# Designing a nanobody against a Dictyoglomus GGDEF domain-containing protein

Target sequence: MVLEKISKIIRENIRKSDIASRWGGEEFLILLPETNLQNATLVAEAFRRKIEEANFGIDEKITVSVGVANIENNESIDSLIQRADKNLYKAKEYGKNKVVF

Starting nanobody, numbered sequentially along the chain: QVQLQESGGGLVQPGGSLRLSCAASGSISSILMMGWYRQAPGKQREPVAISYDDGGTRYAEPVKGRFTISRDNAQNKVYLQMNSLKPEDTAVYYCWLLEDGRFSASWGQGTQVTVSS

A model of the two together, with the target as the first chain:
């Protein structure tokens, strides 16, 4: 199953301190503590590439789009997630298979 | 611990070319990605190019068709060939490297590229 394989790739490539959860039907949320925007963006790119290259046992190419945000001073978690979701929407709108931050 | 040293920056006229080099040294495990960012005066750092461990590449839109990233795995070097340079390419160019399993990239100190008449 494609979603199970994506979940495995995420679990195998995060730190013990990171938190990964399924956020809805085909969406995942990954929290990276102690990680600035530049490093978070590069980590997101690494995940995107690993999924792009993974063998899902089908002829279709499976890709993901990623929105990234880093917490700002006095920002709520809900606001942070909304900013990441806005960037995810841009990634999907602007051609998919990319990281927006 | 990995150390990165950029070289090859300088002053060039519009339409000219430069080739940047970045040498990686130190205790290096499996390299997942290497690449370049740049920072123009008064702006935030922005991505330029990525080289993946399988030989694939990705470029930012403003440099597509003009810049080429390549690497020499035997020497642990990455290069950025910059052709058809424009004044808006003026920036400090930073080499970076992300090891597999790491969540913090290694960064060089930067090399200045200036495109001016």
């Amino acid at each position: 199953m494609v979603l199970e394989k994506i979940s495995k790739i995420i679990r195998e490539n995060i730190r013990k301190s990171d938190i990964a959860s399924r956020w809805g039907g085909e969406e995942f949320l990954i929290l990276l503590p102690e990680t600035n925007l530049q490093n978070a963006t590069l980590v997101a790119e690494a995940f995107r590439r690993k999924i792009e290259e993974a063998n899902f046992g089908i002829d279709e190419k499976i890709t993901v789009s990623v929105g990234v945000a880093n917490i700002e001073n006095n920002e709520s978690i809900d606001s942070l997630i909304q900013r990441a979701d806005k960037n995810l929407y841009k990634a999907k709108e602007y051609g998919k298979n990319k990281v927006v931050f | 611990q990995v150390q990165l040293q950029e070289s090859g920056g300088g002053l060039v006229q519009p339409g000219g070319s430069l080739r940047l080099s970045c040498a990686a040294s130190g205790s290096i495990s499996s390299i997942l990605m290497m690449g370049w960012y740049r920072q123009a005066p008064g702006k935030q750092r922005e991505p330029v190019a990525i080289s993946y461990d399988d030989g694939g590449t990705r470029y930012a839109e403003p440099v597509k068709g003009r810049f080429t990233i390549s690497r020499d795995n035997a020497q642990n070097k990455v290069y950025l060939q910059m052709n058809s340079l424009k004044p808006e390419d003026t920036a400090v160019y930073y080499c970076w490297l992300l090891e597999d399993g790491r969540f913090s990239a290694s960064w060089g100190q930067g090399t200045q590229v200036t495109v001016s008449s």

All structures and binding outcomes here are computed predictions, and none has been measured.

## 1. What do R58Y and F103P do together?

Prediction: The pair scores below the starting design, which stays in place.

In the binder's CDR2, Arg58 hydrogen-bonds to the backbone of target Asn97, while Tyr58 finds no steady partner. In CDR3, Phe103 rests against target Ile14, Arg15, Leu32 and Val43, but proline reaches only Arg15. Either loss could be responsible.

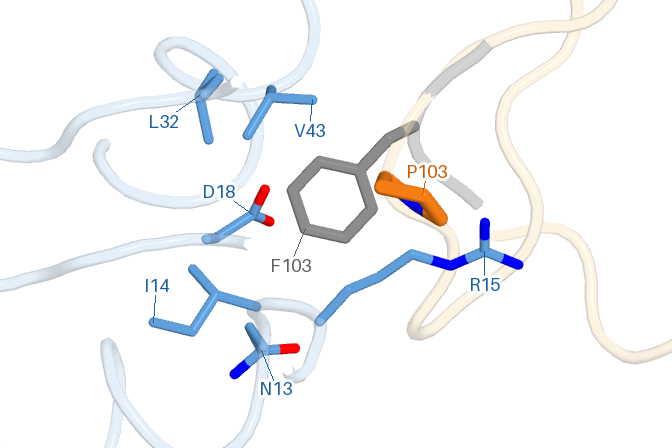
F103P near target Ile14, Arg15, Leu32 and Val43, with the old side chain gray, the new one orange and target residues blue. These views use one predicted model apiece and draw its polar contacts as dashes; the description keeps to bonds found in a majority of the models.

## 2. How does CDR2 respond to Y52R and D54G?

Prediction: This is a far poorer predicted binder, and both replacements are dropped.

Binder Tyr52 hydrogen-bonds to target Glu45 and Arg48, and Asp54 forms a salt bridge with target Arg49. The variant cannot be placed reliably, so its contacts are unknown. Removing a negative charge and adding a positive one beside two arginines plausibly causes repulsion.

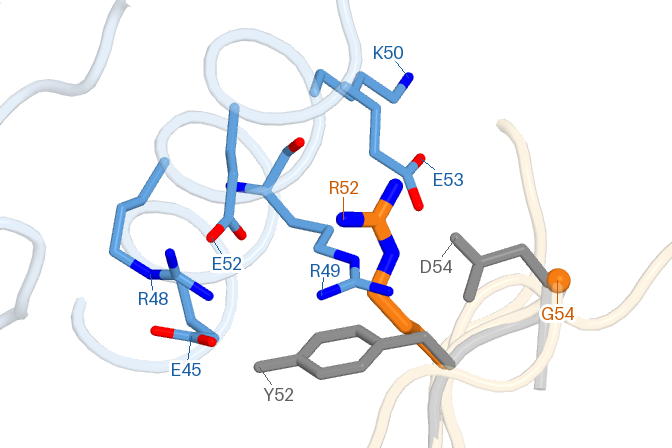
Y52R and D54G overlaid on the earlier pose, near target Glu45, Arg48 and Arg49.

## 3. What comes of L32F with A105P?

Prediction: The pair is expected to help and gives the best design so far.

In CDR1, Leu32 touches only target Lys50, whereas phenylalanine spreads across Ala46, Arg49, Lys50 and Glu53. The long charged side chains have nonpolar stems that can support a ring. In CDR3, Pro105 trades alanine's backbone hydrogen bond to target Asn39 for packing against Asn39, Leu42 and Val43. The backbones of binder Gly101 and Phe103 also gain hydrogen bonds to target Asn13. The two replacements share the credit.

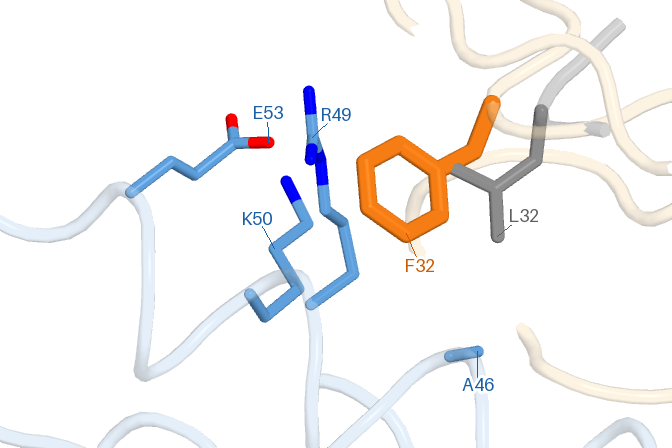
L32F beside target Ala46, Arg49, Lys50 and Glu53.

## 4. What happens with F32P and D100P?

Prediction: The variant scores far below the best design so far and is discarded.

It gives up both the binder's Phe32 ring and the salt bridge from CDR3's Asp100 to target Lys50. No trustworthy pose emerges, though the prolines may also distort their loops.

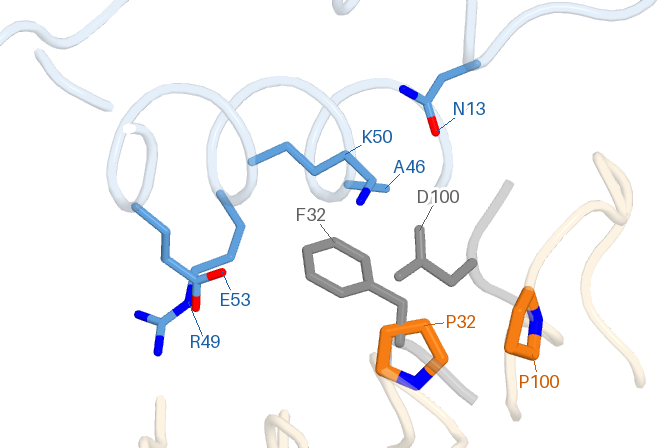
F32P and D100P near target Ala46, Arg49, Lys50 and Glu53.

## 5. What is the effect of W96Q?

Prediction: It is expected to hurt, so Trp96 stays.

At the base of CDR3, both side chains touch target Leu42, but the smaller, polar glutamine probably covers a leucine less well. Elsewhere, contact with target Gln38 passes from binder Tyr37 to Arg45, and binder Arg58 loses a salt bridge to target Glu45.

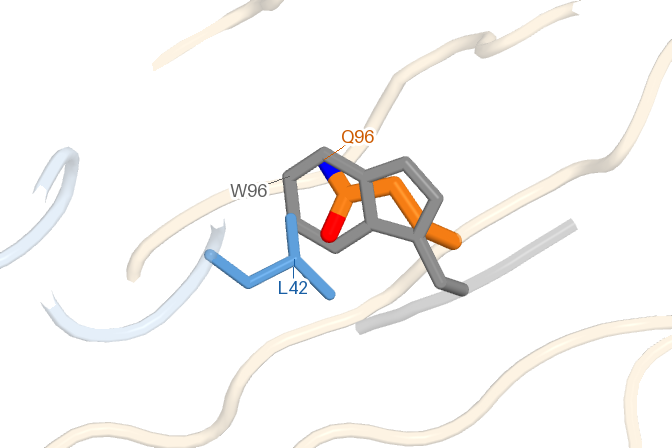
W96Q next to target Leu42.

## 6. How do G56Y and F103S fare?

Prediction: They make a much poorer predicted binder, and neither is kept.

In CDR2, Tyr56 leans on target Arg49, which glycine only grazes. Binder Phe103 by now lies against target Asn13, Val43, Ala46, Phe47 and Lys50. Serine retains only Val43 and hydrogen-bonds to Arg15 and Asp18 instead. Uncovering this largely nonpolar patch is a likely cost, although Tyr56 may contribute.

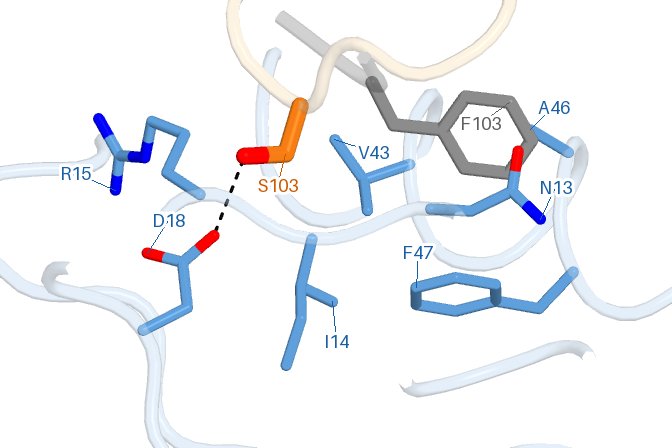
F103S among target Asn13, Arg15, Asp18, Val43, Ala46 and Phe47.

## 7. What does R102P do in CDR3?

Prediction: It scores above the best design so far and is carried forward.

Binder Arg102 only brushes target Asn13 and Arg15, while proline settles against Arg15. Removing a positive charge near that arginine may help. Proline could also steady the loop between binder residues 101 and 103, whose backbones both bond to Asn13.

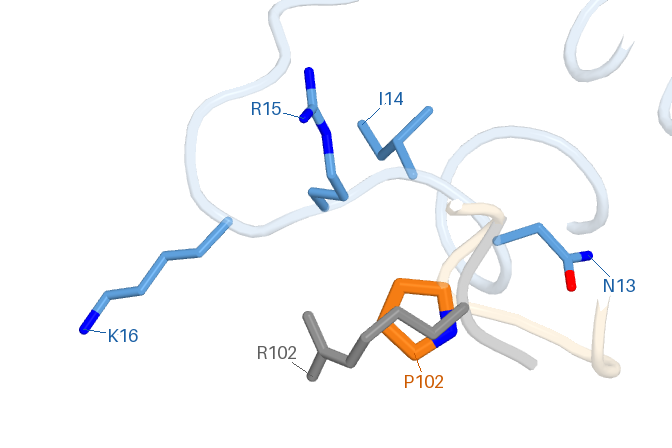
R102P near target Asn13 and Arg15.

## 8. What follows from F32L and P102K?

Prediction: The pair is expected to hurt badly and is set aside.

Binder Phe32 covers target Ala46, Arg49 and Lys50, but leucine reaches just Ala46. Lys102 gives up proline's contact with target Arg15 and gains no lasting one. Both flanking backbone bonds to target Asn13 disappear, consistent with proline holding the loop in shape, though either replacement could matter.

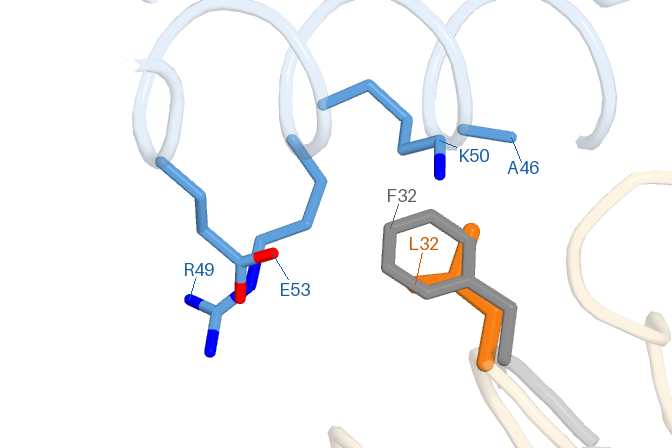
F32L beside target Ala46, Arg49 and Lys50.

## 9. How do F32E and G56S compare?

Prediction: The variant scores below the best design so far, so Phe32 and Gly56 remain.

Binder Glu32 forms a salt bridge with target Lys50, and Ser56 adds a hydrogen bond to target Arg49. However, the ring's packing is gone, and the new negative charge sits near target Glu53. The polar gains apparently fail to compensate.

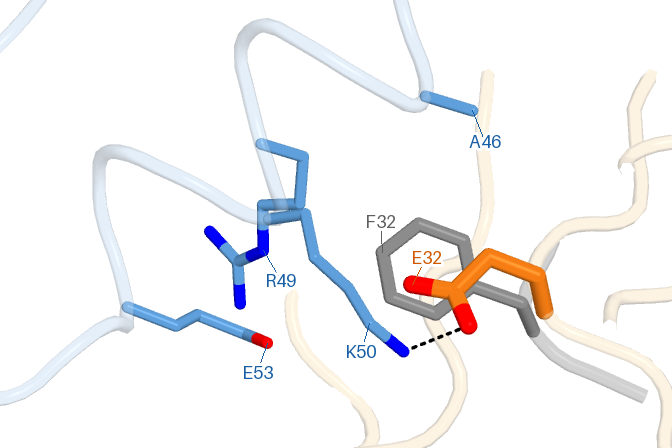
F32E near target Arg49, Lys50 and Glu53.

## 10. What changes with P105Y?

Prediction: It scores about level with the best design so far, and proline is retained.

Binder Tyr105 keeps proline's contacts with target Asn39 and Val43 but misses Leu42. Nearby contacts shift in both directions, and the extra bulk seems to bring no net benefit.

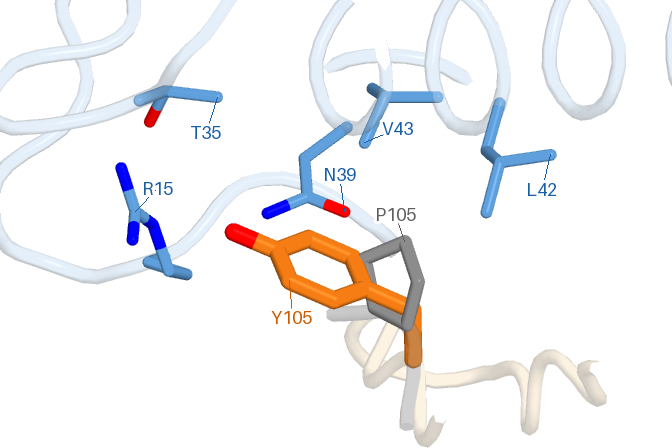
P105Y beside target Asn39, Leu42 and Val43.

## 11. What does F32D do alone?

Prediction: The result is a poorer predicted binder and is not adopted.

Binder Asp32 pairs with target Lys50 but loses the ring's packing on Ala46, Arg49 and Lys50. As a lone replacement, it suggests that covering this surface is worth more than a salt bridge, perhaps because binder Asp100 already pairs with that lysine.

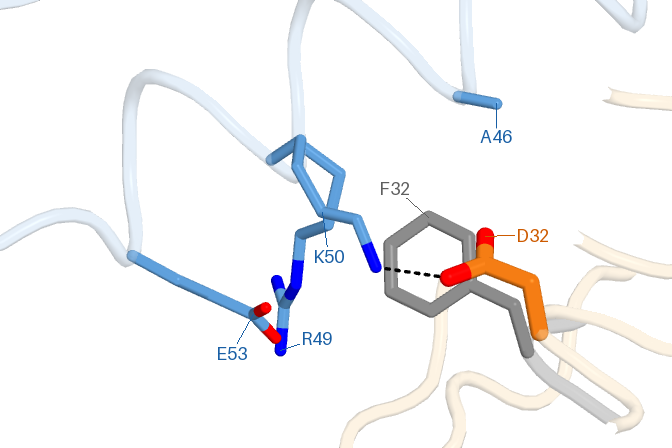
F32D near target Ala46, Arg49 and Lys50.

## 12. Where do Y52D and F103T lead?

Prediction: The variant falls far below the best design so far and is dropped.

Binder Asp52 gains a salt bridge to target Arg49 but loses tyrosine's hydrogen bonds to Glu45 and Arg48. Thr103 leaves the patch that phenylalanine covers, loses the backbone bond to target Asn13 and merely skims Arg15. With two sites disrupted, the blame cannot be divided.

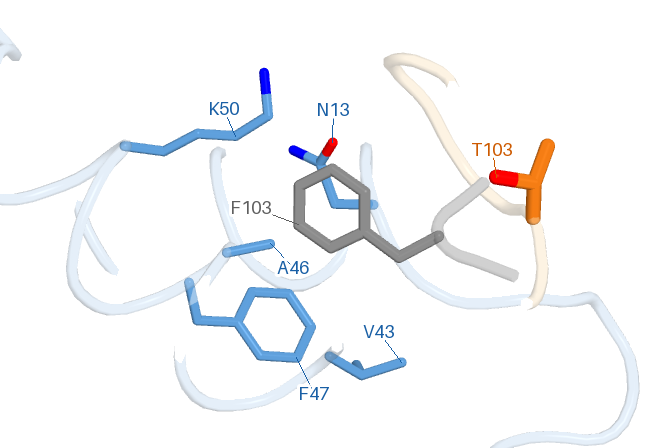
F103T near target Asn13, Val43, Ala46, Phe47 and Lys50.

## 13. What about F32D combined with I50Y?

Prediction: This pair is expected to hurt, and neither replacement stays.

Binder Asp32 again swaps the ring's packing for a salt bridge to target Lys50. In CDR2, Tyr50 rests on target Glu45 just as isoleucine does, while binder Leu98 loses target Leu42 and Ala46. F32D is already unfavorable alone, and tyrosine does not rescue it.

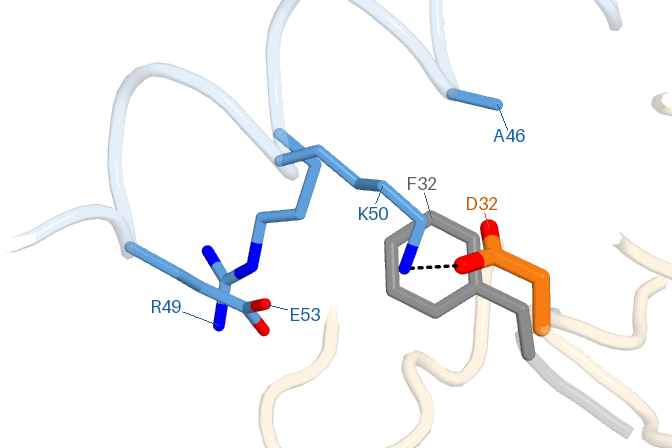
F32D, from the variant with I50Y, beside target Ala46, Arg49 and Lys50.

## 14. What difference does G56A make?

Prediction: The outcome is essentially unchanged, and glycine stays.

Both binder residues make only glancing contact with target Arg49, so the added methyl group seems to have little to do.

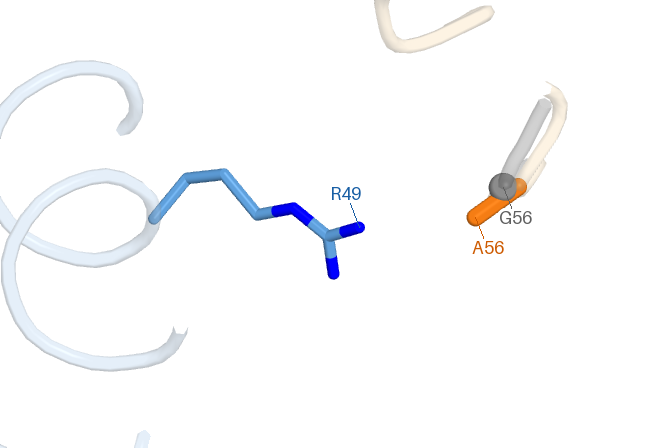
G56A near target Arg49.

## 15. How does F103L play out?

Prediction: Leucine scores below phenylalanine and is not kept.

Binder Leu103 preserves the backbone bond to target Asn13 and most of the packing, but no longer reaches Lys50. Binder Gly101 also loses its bond to Asn13, and Pro105 slips off target Leu42 and Val43. The larger, flat ring appears to seat the whole loop better.

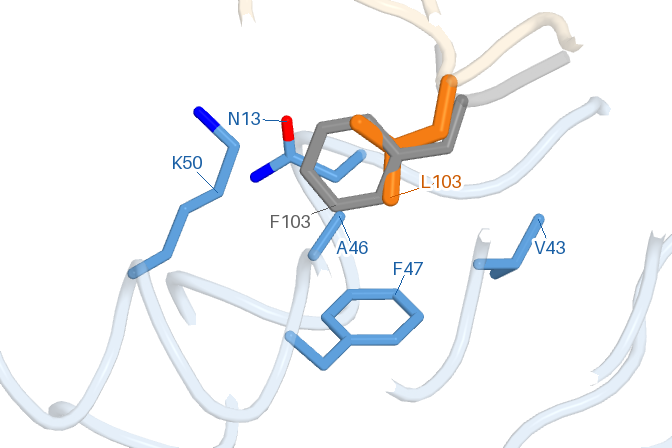
F103L among target Asn13, Val43, Ala46, Phe47 and Lys50.

## 16. What do D100E and G101Y do to CDR3?

Prediction: They give a better predicted binder, and both are kept.

Binder Glu100 maintains aspartate's salt bridge to target Lys50. Tyr101 keeps glycine's backbone bond to target Asn13 and adds a ring against Glu12 and Asn13. Binder Pro102 extends its contacts to target Asn13 and Ile14, although Arg58 loses its salt bridge to target Glu45. The added packing is a plausible explanation, but neither replacement is tested alone.

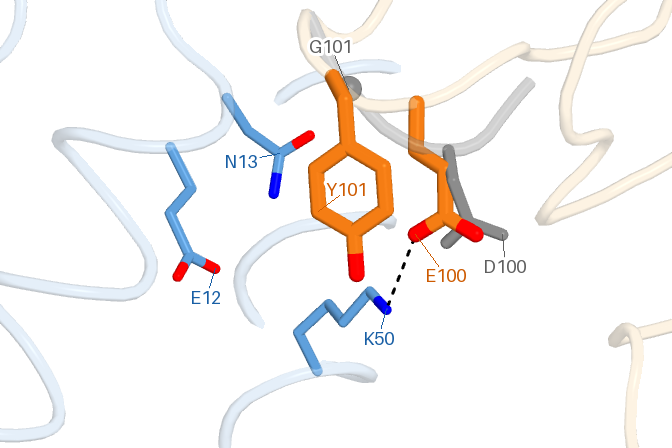
D100E and G101Y beside target Glu12, Asn13 and Lys50.

## The resulting design

The overall best carries L32F, D100E, G101Y, R102P and A105P. It is a far better predicted binder than the start, with a confidently modelled interface.

Final sequence: QVQLQESGGGLVQPGGSLRLSCAASGSISSIFMMGWYRQAPGKQREPVAISYDDGGTRYAEPVKGRFTISRDNAQNKVYLQMNSLKPEDTAVYYCWLLEEYPFSPSWGQGTQVTVSS

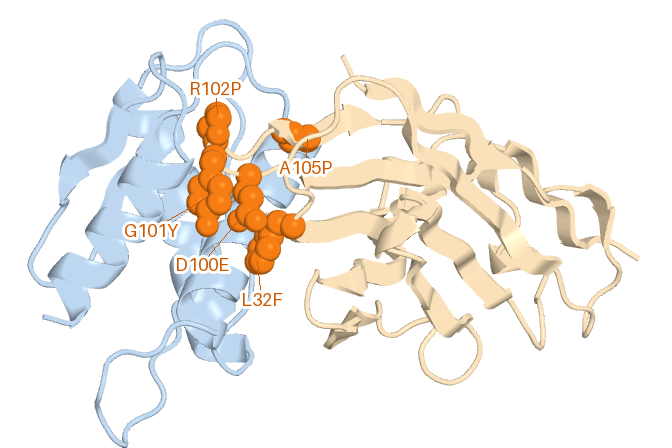
The whole final complex, with the target pale blue, the binder pale orange and side chains that differ from the start as orange spheres.

## What this target wants

The predictions favor broad, ring-shaped side chains along the target helix running from Gln38 to Glu53. Binder Phe32 covers target Ala46, Arg49 and Lys50, Phe103 fills the patch around Val43 and Phe47, and Trp96 rests on Leu42. Each position has a single replacement showing a predicted cost for losing the ring.

In CDR3, they favor Pro102 against target Arg15, flanked by backbone bonds to Asn13. The best design also has an acid at binder position 100 for target Lys50 and a tyrosine at 101, supported only as a pair. Position 105 accepts proline or tyrosine, and 56 accepts glycine or alanine.

Binder Tyr52, Asp54 and Arg58 supply polar contacts to target Glu45, Arg48, Arg49 and Asn97. They look worth preserving, though each is changed only alongside another residue.

The predictions argue against trading ring packing for a salt bridge at binder position 32 and against shrinking 96 or 103. More tentatively, they discourage positive charge at 52 or 102, where the binder faces the target's arginines.